# A nanobody against a site-specific DNA recombinase

The target is a site-specific DNA recombinase from the Terrabacteria group, possibly a single domain of it.

Target sequence: MSTFAYVRVSSRDQNEDRQLIAMQEFGVPKTHIYTDKQSGKDFDRPSYQRLMRRLKPGDLLVIKSIDRLGRNYDEIIQQWREITKRKQVDIAVLDMPLLNTRQGDRDLTGVFISDLVLQILSYVAQTERENIRQRQREGIDAAKRKGVAFGRPRKPIPPDFPLLKRQWQGGSISSREAAKRLGVSQDTFLRWTREH

Starting nanobody: QVQLVESGGGLVQAGGSLRLSCAASGRTFGIVAMAWFRQAPGKEREFVAAVLTSGRTYYADSVKGRFTISRDNAKNTVFLQMNSLKPEDTAVYYCAAYLEDIPPRRFDLLLYWGQGTQVTVSS

The starting design sits against a largely hydrophobic, helical surface. Its CDR1 and CDR2 loops gather around target Phe112 and Leu116, with polar links to Asp115 and Gln119, while CDR3 spreads from target Leu98 across Ile120 to Val124. Residues are numbered sequentially along each chain, not by an antibody scheme.

All structures and binding effects here are computed, and none is measured. Each variant is made from the running best, initially this design, and compared with it. Substitutions always belong to the binder.

## CDR3 and CDR1 on the hydrophobic surface

Leu111Thr makes predicted binding much weaker. The leucine rests against target Leu98, and with threonine no reliable binding arrangement emerges. A shorter, more polar side chain probably covers that leucine poorly.

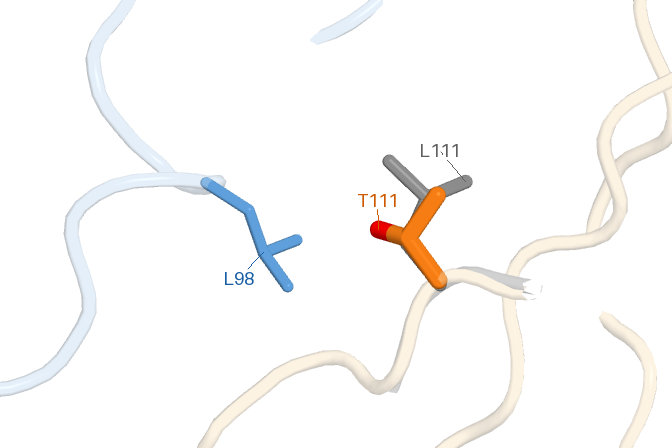
Leu111Thr beside target Leu98, with the old side chain gray, the new one orange and target residues blue. Dashes in these pictures mark polar contacts in a single prediction; the text goes by what most predictions agree on, which may be fewer bonds.

With Val32Tyr in CDR1, predicted binding is far weaker. Valine fits against target Leu116 and Ile120, whereas the tyrosine variant cannot be placed with confidence. The large ring may need more room than this spot offers.

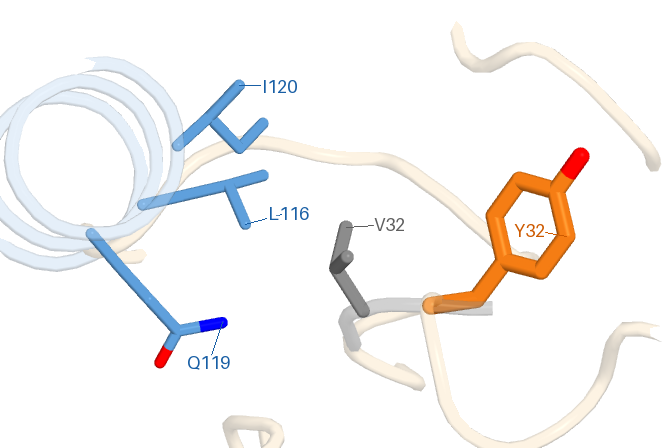
Val32Tyr with target Leu116, Gln119 and Ile120.

Pro104Gly and Leu111Val together sharply weaken predicted binding. The nanobody sits differently: position 104 loses its contact with target Val124, and position 111 trades target Leu98 for Met96. Either a more flexible loop or a shorter hydrophobic side chain could be responsible.

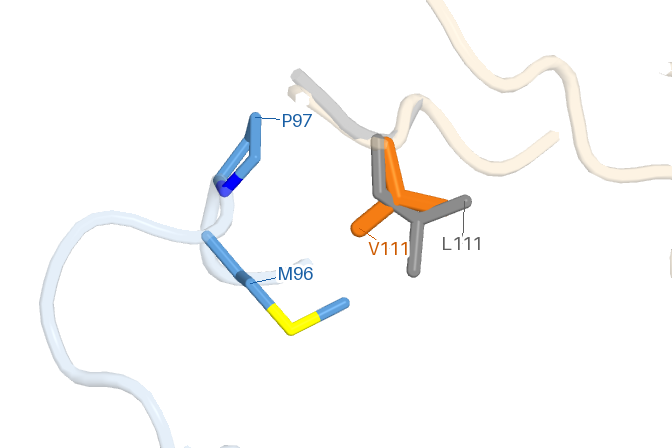
Leu111Val near target Met96 and Pro97.

Arg105Gly with Leu109Val leaves predicted binding about the same. Position 105 hydrogen-bonds to target Tyr73 through its backbone, so glycine can keep the bond. Valine retains target Leu98 and Ile120 and adds Leu99. As the binder shifts, its Pro104 reaches target Thr127 and its Ala33 leaves target Leu116. Neither substitution is carried forward.

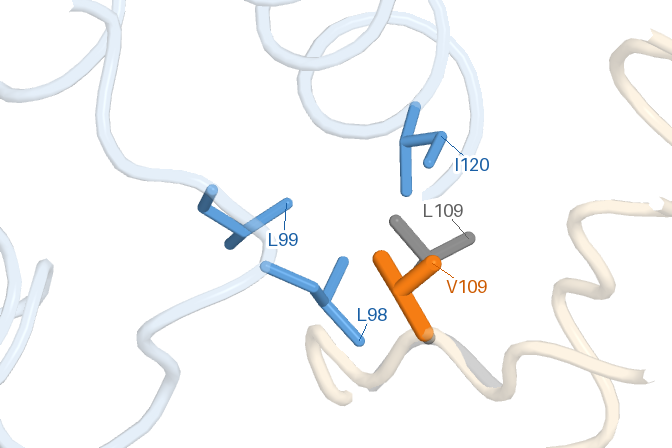
Leu109Val among target Leu98, Leu99 and Ile120.

## Around target Phe112 and the neighboring patch

Combining Ala33Val and Thr53Ser gives much weaker predicted binding, with no dependable model of the complex. Originally, Ala33 lies against target Phe112 and Leu116, and Thr53 hydrogen-bonds to target Gln119. Serine keeps a hydroxyl, so crowding by valine is the likelier cause, though the pair cannot establish that.

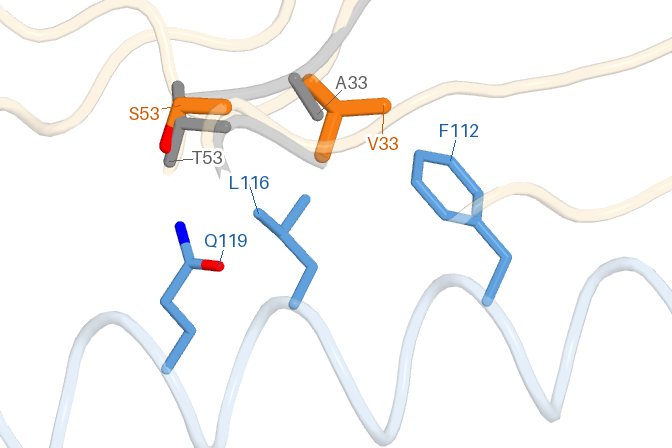
Ala33Val and Thr53Ser with target Phe112, Leu116 and Gln119.

Predicted binding falls steeply with Tyr98Gly. This CDR3 tyrosine spans target Leu98, Phe112, Ile113 and Leu116, and without it the binder finds no convincing position. Glycine presumably leaves a cavity in the middle of the interface and loosens the loop.

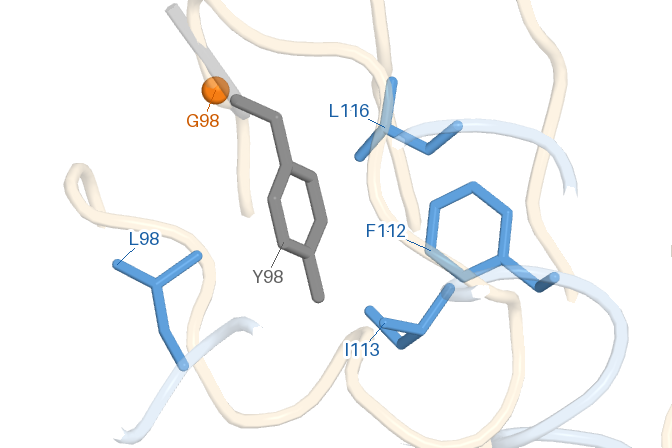
Tyr98Gly facing target Leu98, Phe112, Ile113 and Leu116.

For Arg105Asp with Phe107Leu, predicted binding is much weaker and the placement is uncertain. Phe107 normally nestles among target Ile66, Met96, Leu99, Val117, Ile120 and Leu121, a space leucine may underfill. The bond from position 105 to target Tyr73 needs only backbone, but the reversed charge could also matter.

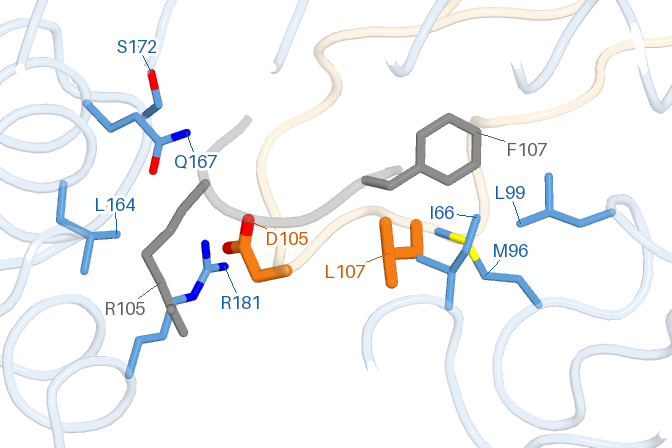
Phe107Leu and Arg105Asp, with target residues including Ile66, Met96 and Leu99.

Thr53Leu and Tyr98Asn weaken predicted binding greatly, leaving no trustworthy arrangement. Leucine lacks a hydroxyl to offer target Gln119, and asparagine puts a small polar amide where a ring covered target Phe112 and its hydrophobic neighbors. Either loss might be enough.

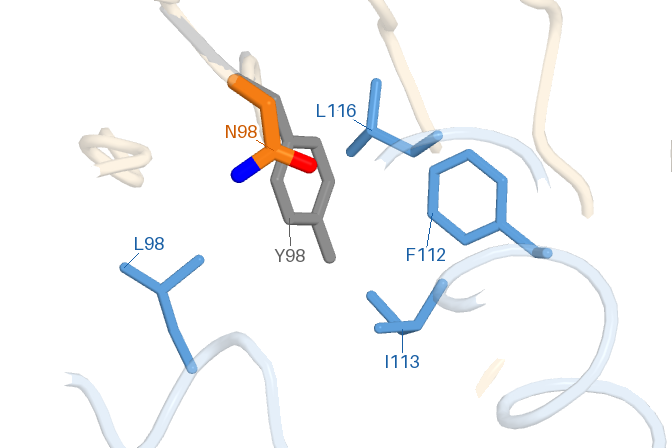
Tyr98Asn with target Leu98, Phe112, Ile113 and Leu116.

## CDR3 along target Ile120

Glu100Tyr produces essentially no change in predicted binding. Glutamate contacts target Ile120, and tyrosine extends this to Val124, but the binder shifts and its Ala33 loses target Leu116. The gain and loss may offset each other, and the starting design remains the running best.

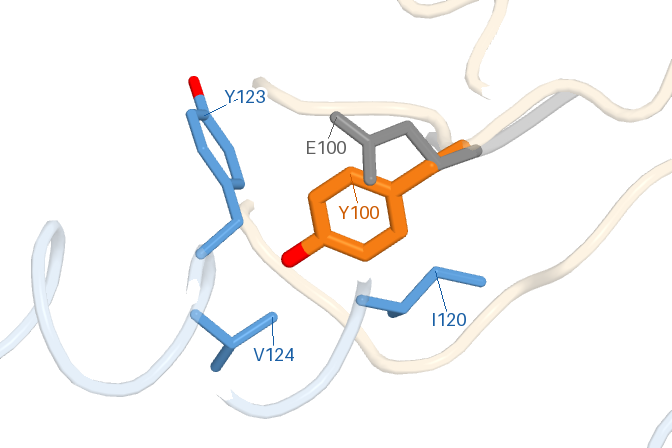
Glu100Tyr alongside target Ile120, Tyr123 and Val124.

When Tyr98Trp is paired with Leu109Ile, predicted binding is far weaker. The nanobody adopts a different orientation, in which tryptophan meets target Leu116 and Ile120 but gives up Leu98, Phe112 and Ile113. Isoleucine only grazes target Met96, Ile120 and Leu121, where leucine had sat against Leu98 and Ile120. Both substitutions keep the hydrophobic character, which suggests that shape matters too.

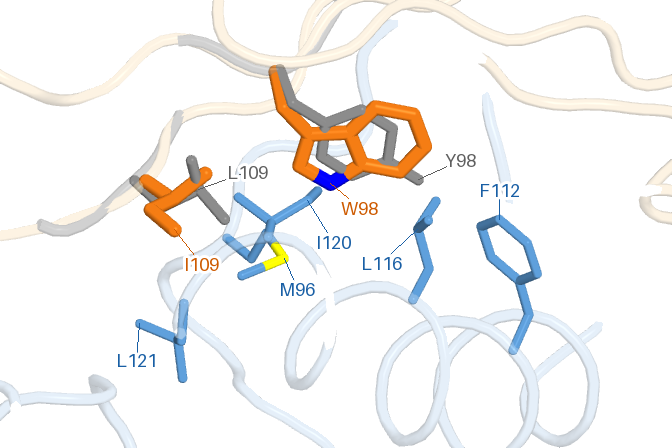
Tyr98Trp and Leu109Ile with target Met96, Phe112, Leu116, Ile120 and Leu121.

## CDR2 and the edges of the site

Tyr58Arg leads to much weaker predicted binding. Tyrosine lies against target Val111, Phe112 and Asp115 and hydrogen-bonds to the aspartate, while the arginine variant has no well-defined placement. Arginine could in principle pair with that acid, but binder Arg56 already does, and the flat ring is probably hard to replace.

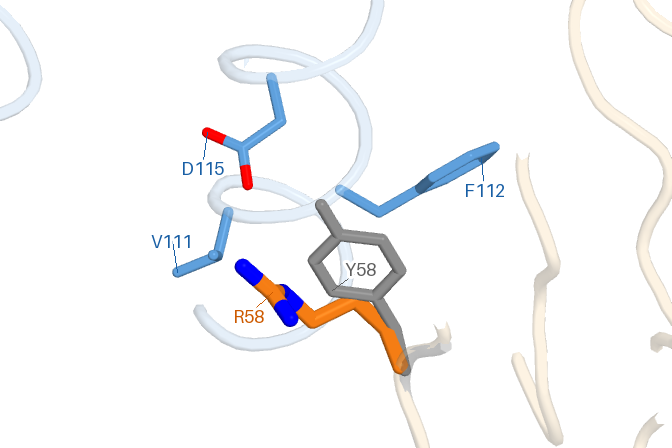
Tyr58Arg next to target Val111, Phe112 and Asp115.

With Thr53Ser and Leu110Ser, predicted binding is stronger. Ser53 preserves the hydrogen bond to target Gln119. Leu110 only brushed target Leu98, and its replacement makes no lasting contact. The binder shifts, but these contacts do not explain the gain, and neither substitution can be credited alone. Both are carried into the new running best. Serine's tolerance here also points toward Ala33Val as the problem in the earlier pairing.

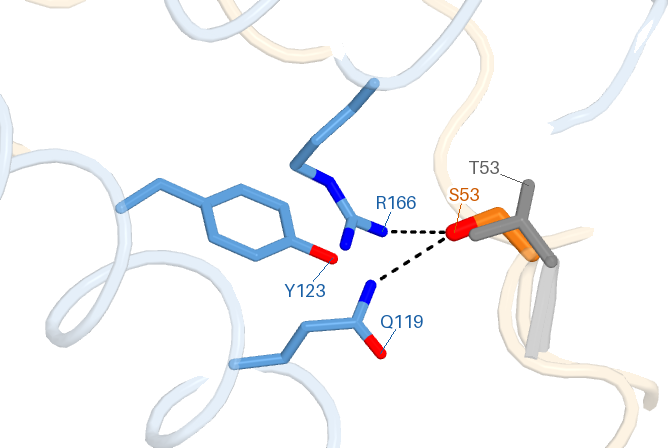
Thr53Ser with target Gln119, Tyr123 and Arg166.

## Hydrophobic side chains across the loops

Tyr98Met plus Leu109Val makes predicted binding far weaker, and the complex cannot be modelled reliably. In the running best, Tyr98 covers target Phe112, Ile113 and Leu116, and Leu109 meets target Leu98, Leu116 and Ile120. Since Val109 was tolerated in an earlier combination, suspicion falls on the flexible methionine, which may not fill the space as a ring does.

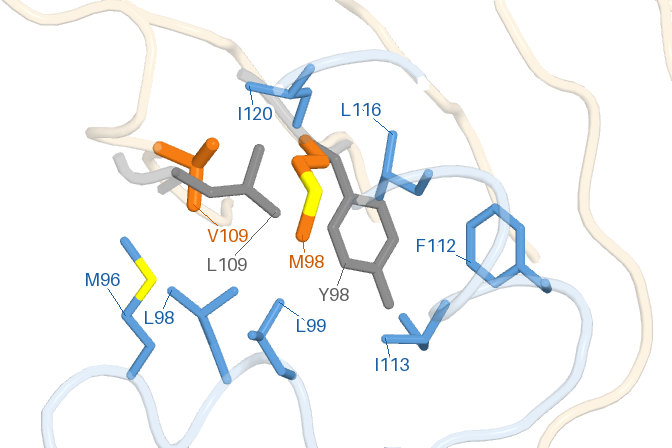
Leu109Val and Tyr98Met, with target residues including Leu98, Phe112, Leu116 and Ile120.

Phe29Ser, in CDR1, greatly weakens predicted binding and leaves the binder's position unresolved. Phe29 has no consistent contact with the target, so the interface offers no explanation. The ring may instead support the fold of its own loop.

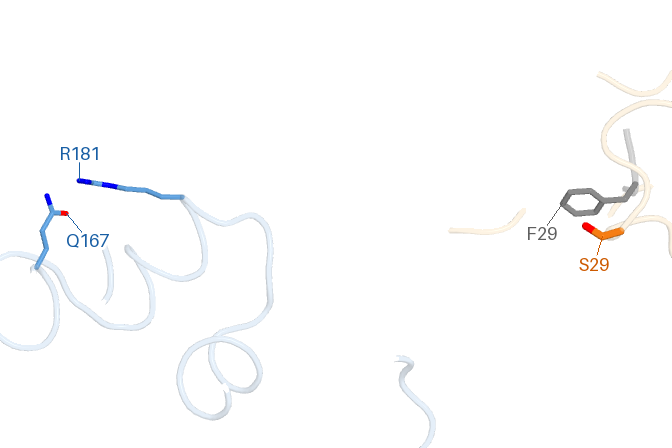
Phe29Ser, shown with target Gln167 and Arg181.

Predicted binding is much weaker with Leu52Tyr. This CDR2 leucine sits against target Phe112 and Leu116, and no credible arrangement is found with tyrosine. A longer, rigid side chain plausibly crowds this closely fitted region.

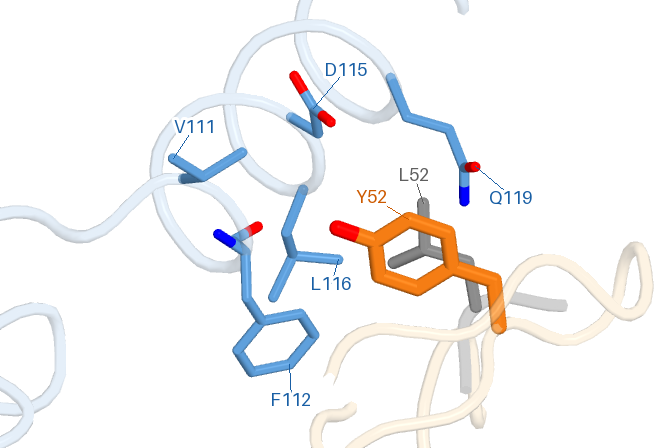
Leu52Tyr with target Val111, Phe112, Asp115, Leu116 and Gln119.

Glu100Leu strengthens predicted binding. In the running best, glutamate only skims target Ile120 and Tyr123, whereas leucine settles against both. With the accompanying shift, binder Val32 gains a backbone hydrogen bond to target Gln119, Leu52 reaches target Asp115, and Ile102 reaches target Val124. Binder Phe107 loses target Val117 and a backbone bond to target Tyr73.

A compact nonpolar side chain seems to suit this surface better than a charged one. Tyrosine brought no gain here on the starting design, so fit probably counts as well. Leu100 joins the running best.

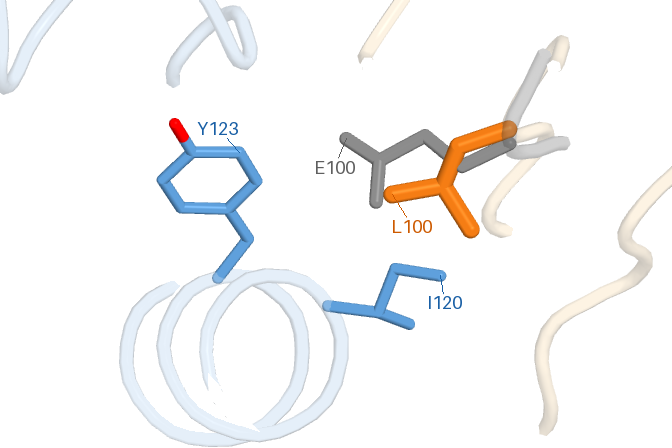
Glu100Leu against target Ile120 and Tyr123.

After Phe107Trp, predicted binding is about level with the running best. Tryptophan keeps target Met96, Leu99, Ile120 and Val124, loses Leu121, and both touches and hydrogen-bonds to Tyr73 as the binder shifts. The site appears to accept a larger ring without net benefit, and Phe107 stays.

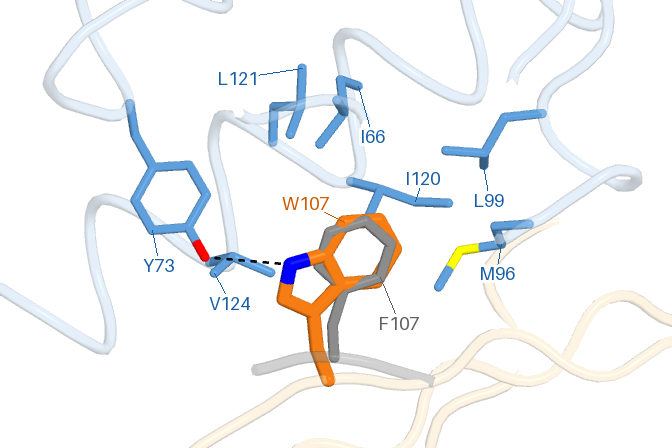
Phe107Trp among target Ile66, Tyr73, Met96, Leu99, Ile120, Leu121 and Val124.

## What the target wants from a binder

The best design overall carries Thr53Ser, Glu100Leu and Leu110Ser. Its interface is modelled with confidence, and its predicted binding is much stronger than that of the starting design.

Final nanobody: QVQLVESGGGLVQAGGSLRLSCAASGRTFGIVAMAWFRQAPGKEREFVAAVLSSGRTYYADSVKGRFTISRDNAKNTVFLQMNSLKPEDTAVYYCAAYLLDIPPRRFDLSLYWGQGTQVTVSS

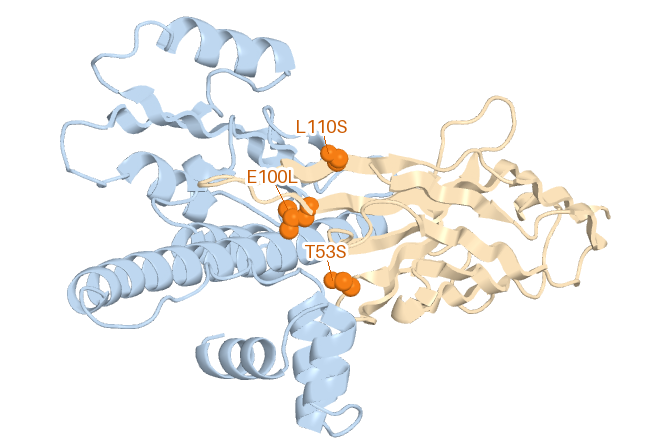
The whole final complex, with the target pale blue, the binder pale orange and side chains that differ from the start as orange spheres.

The predictions favor closely fitted hydrophobic coverage of target Phe112, Leu116 and Ile120. Binder Tyr98 is central, as every variant replacing it has much weaker predicted binding, though only glycine is tested alone. Around it, the models favor modest nonpolar side chains at binder positions 32, 33 and 52. In CDR3 they favor leucine at 100 against target Ile120 and Tyr123, an aromatic ring at 107 near target Met96 and Leu99, and leucine at 111 over target Leu98. Position 109 takes leucine or, in one combination, valine.

Along the polar edge, the preferred design has a small hydroxyl side chain at 53 for target Gln119, with Arg56 and Tyr58 engaging target Asp115. Position 110 needs no hydrophobic contact in this design.

The predictions argue against bulky rings at binder positions 32 and 52, shortening Leu111, exchanging the Tyr58 ring for a charge, and keeping glutamate at 100 where leucine fits. They also favor retaining Phe29, even though it makes no steady contact with the target.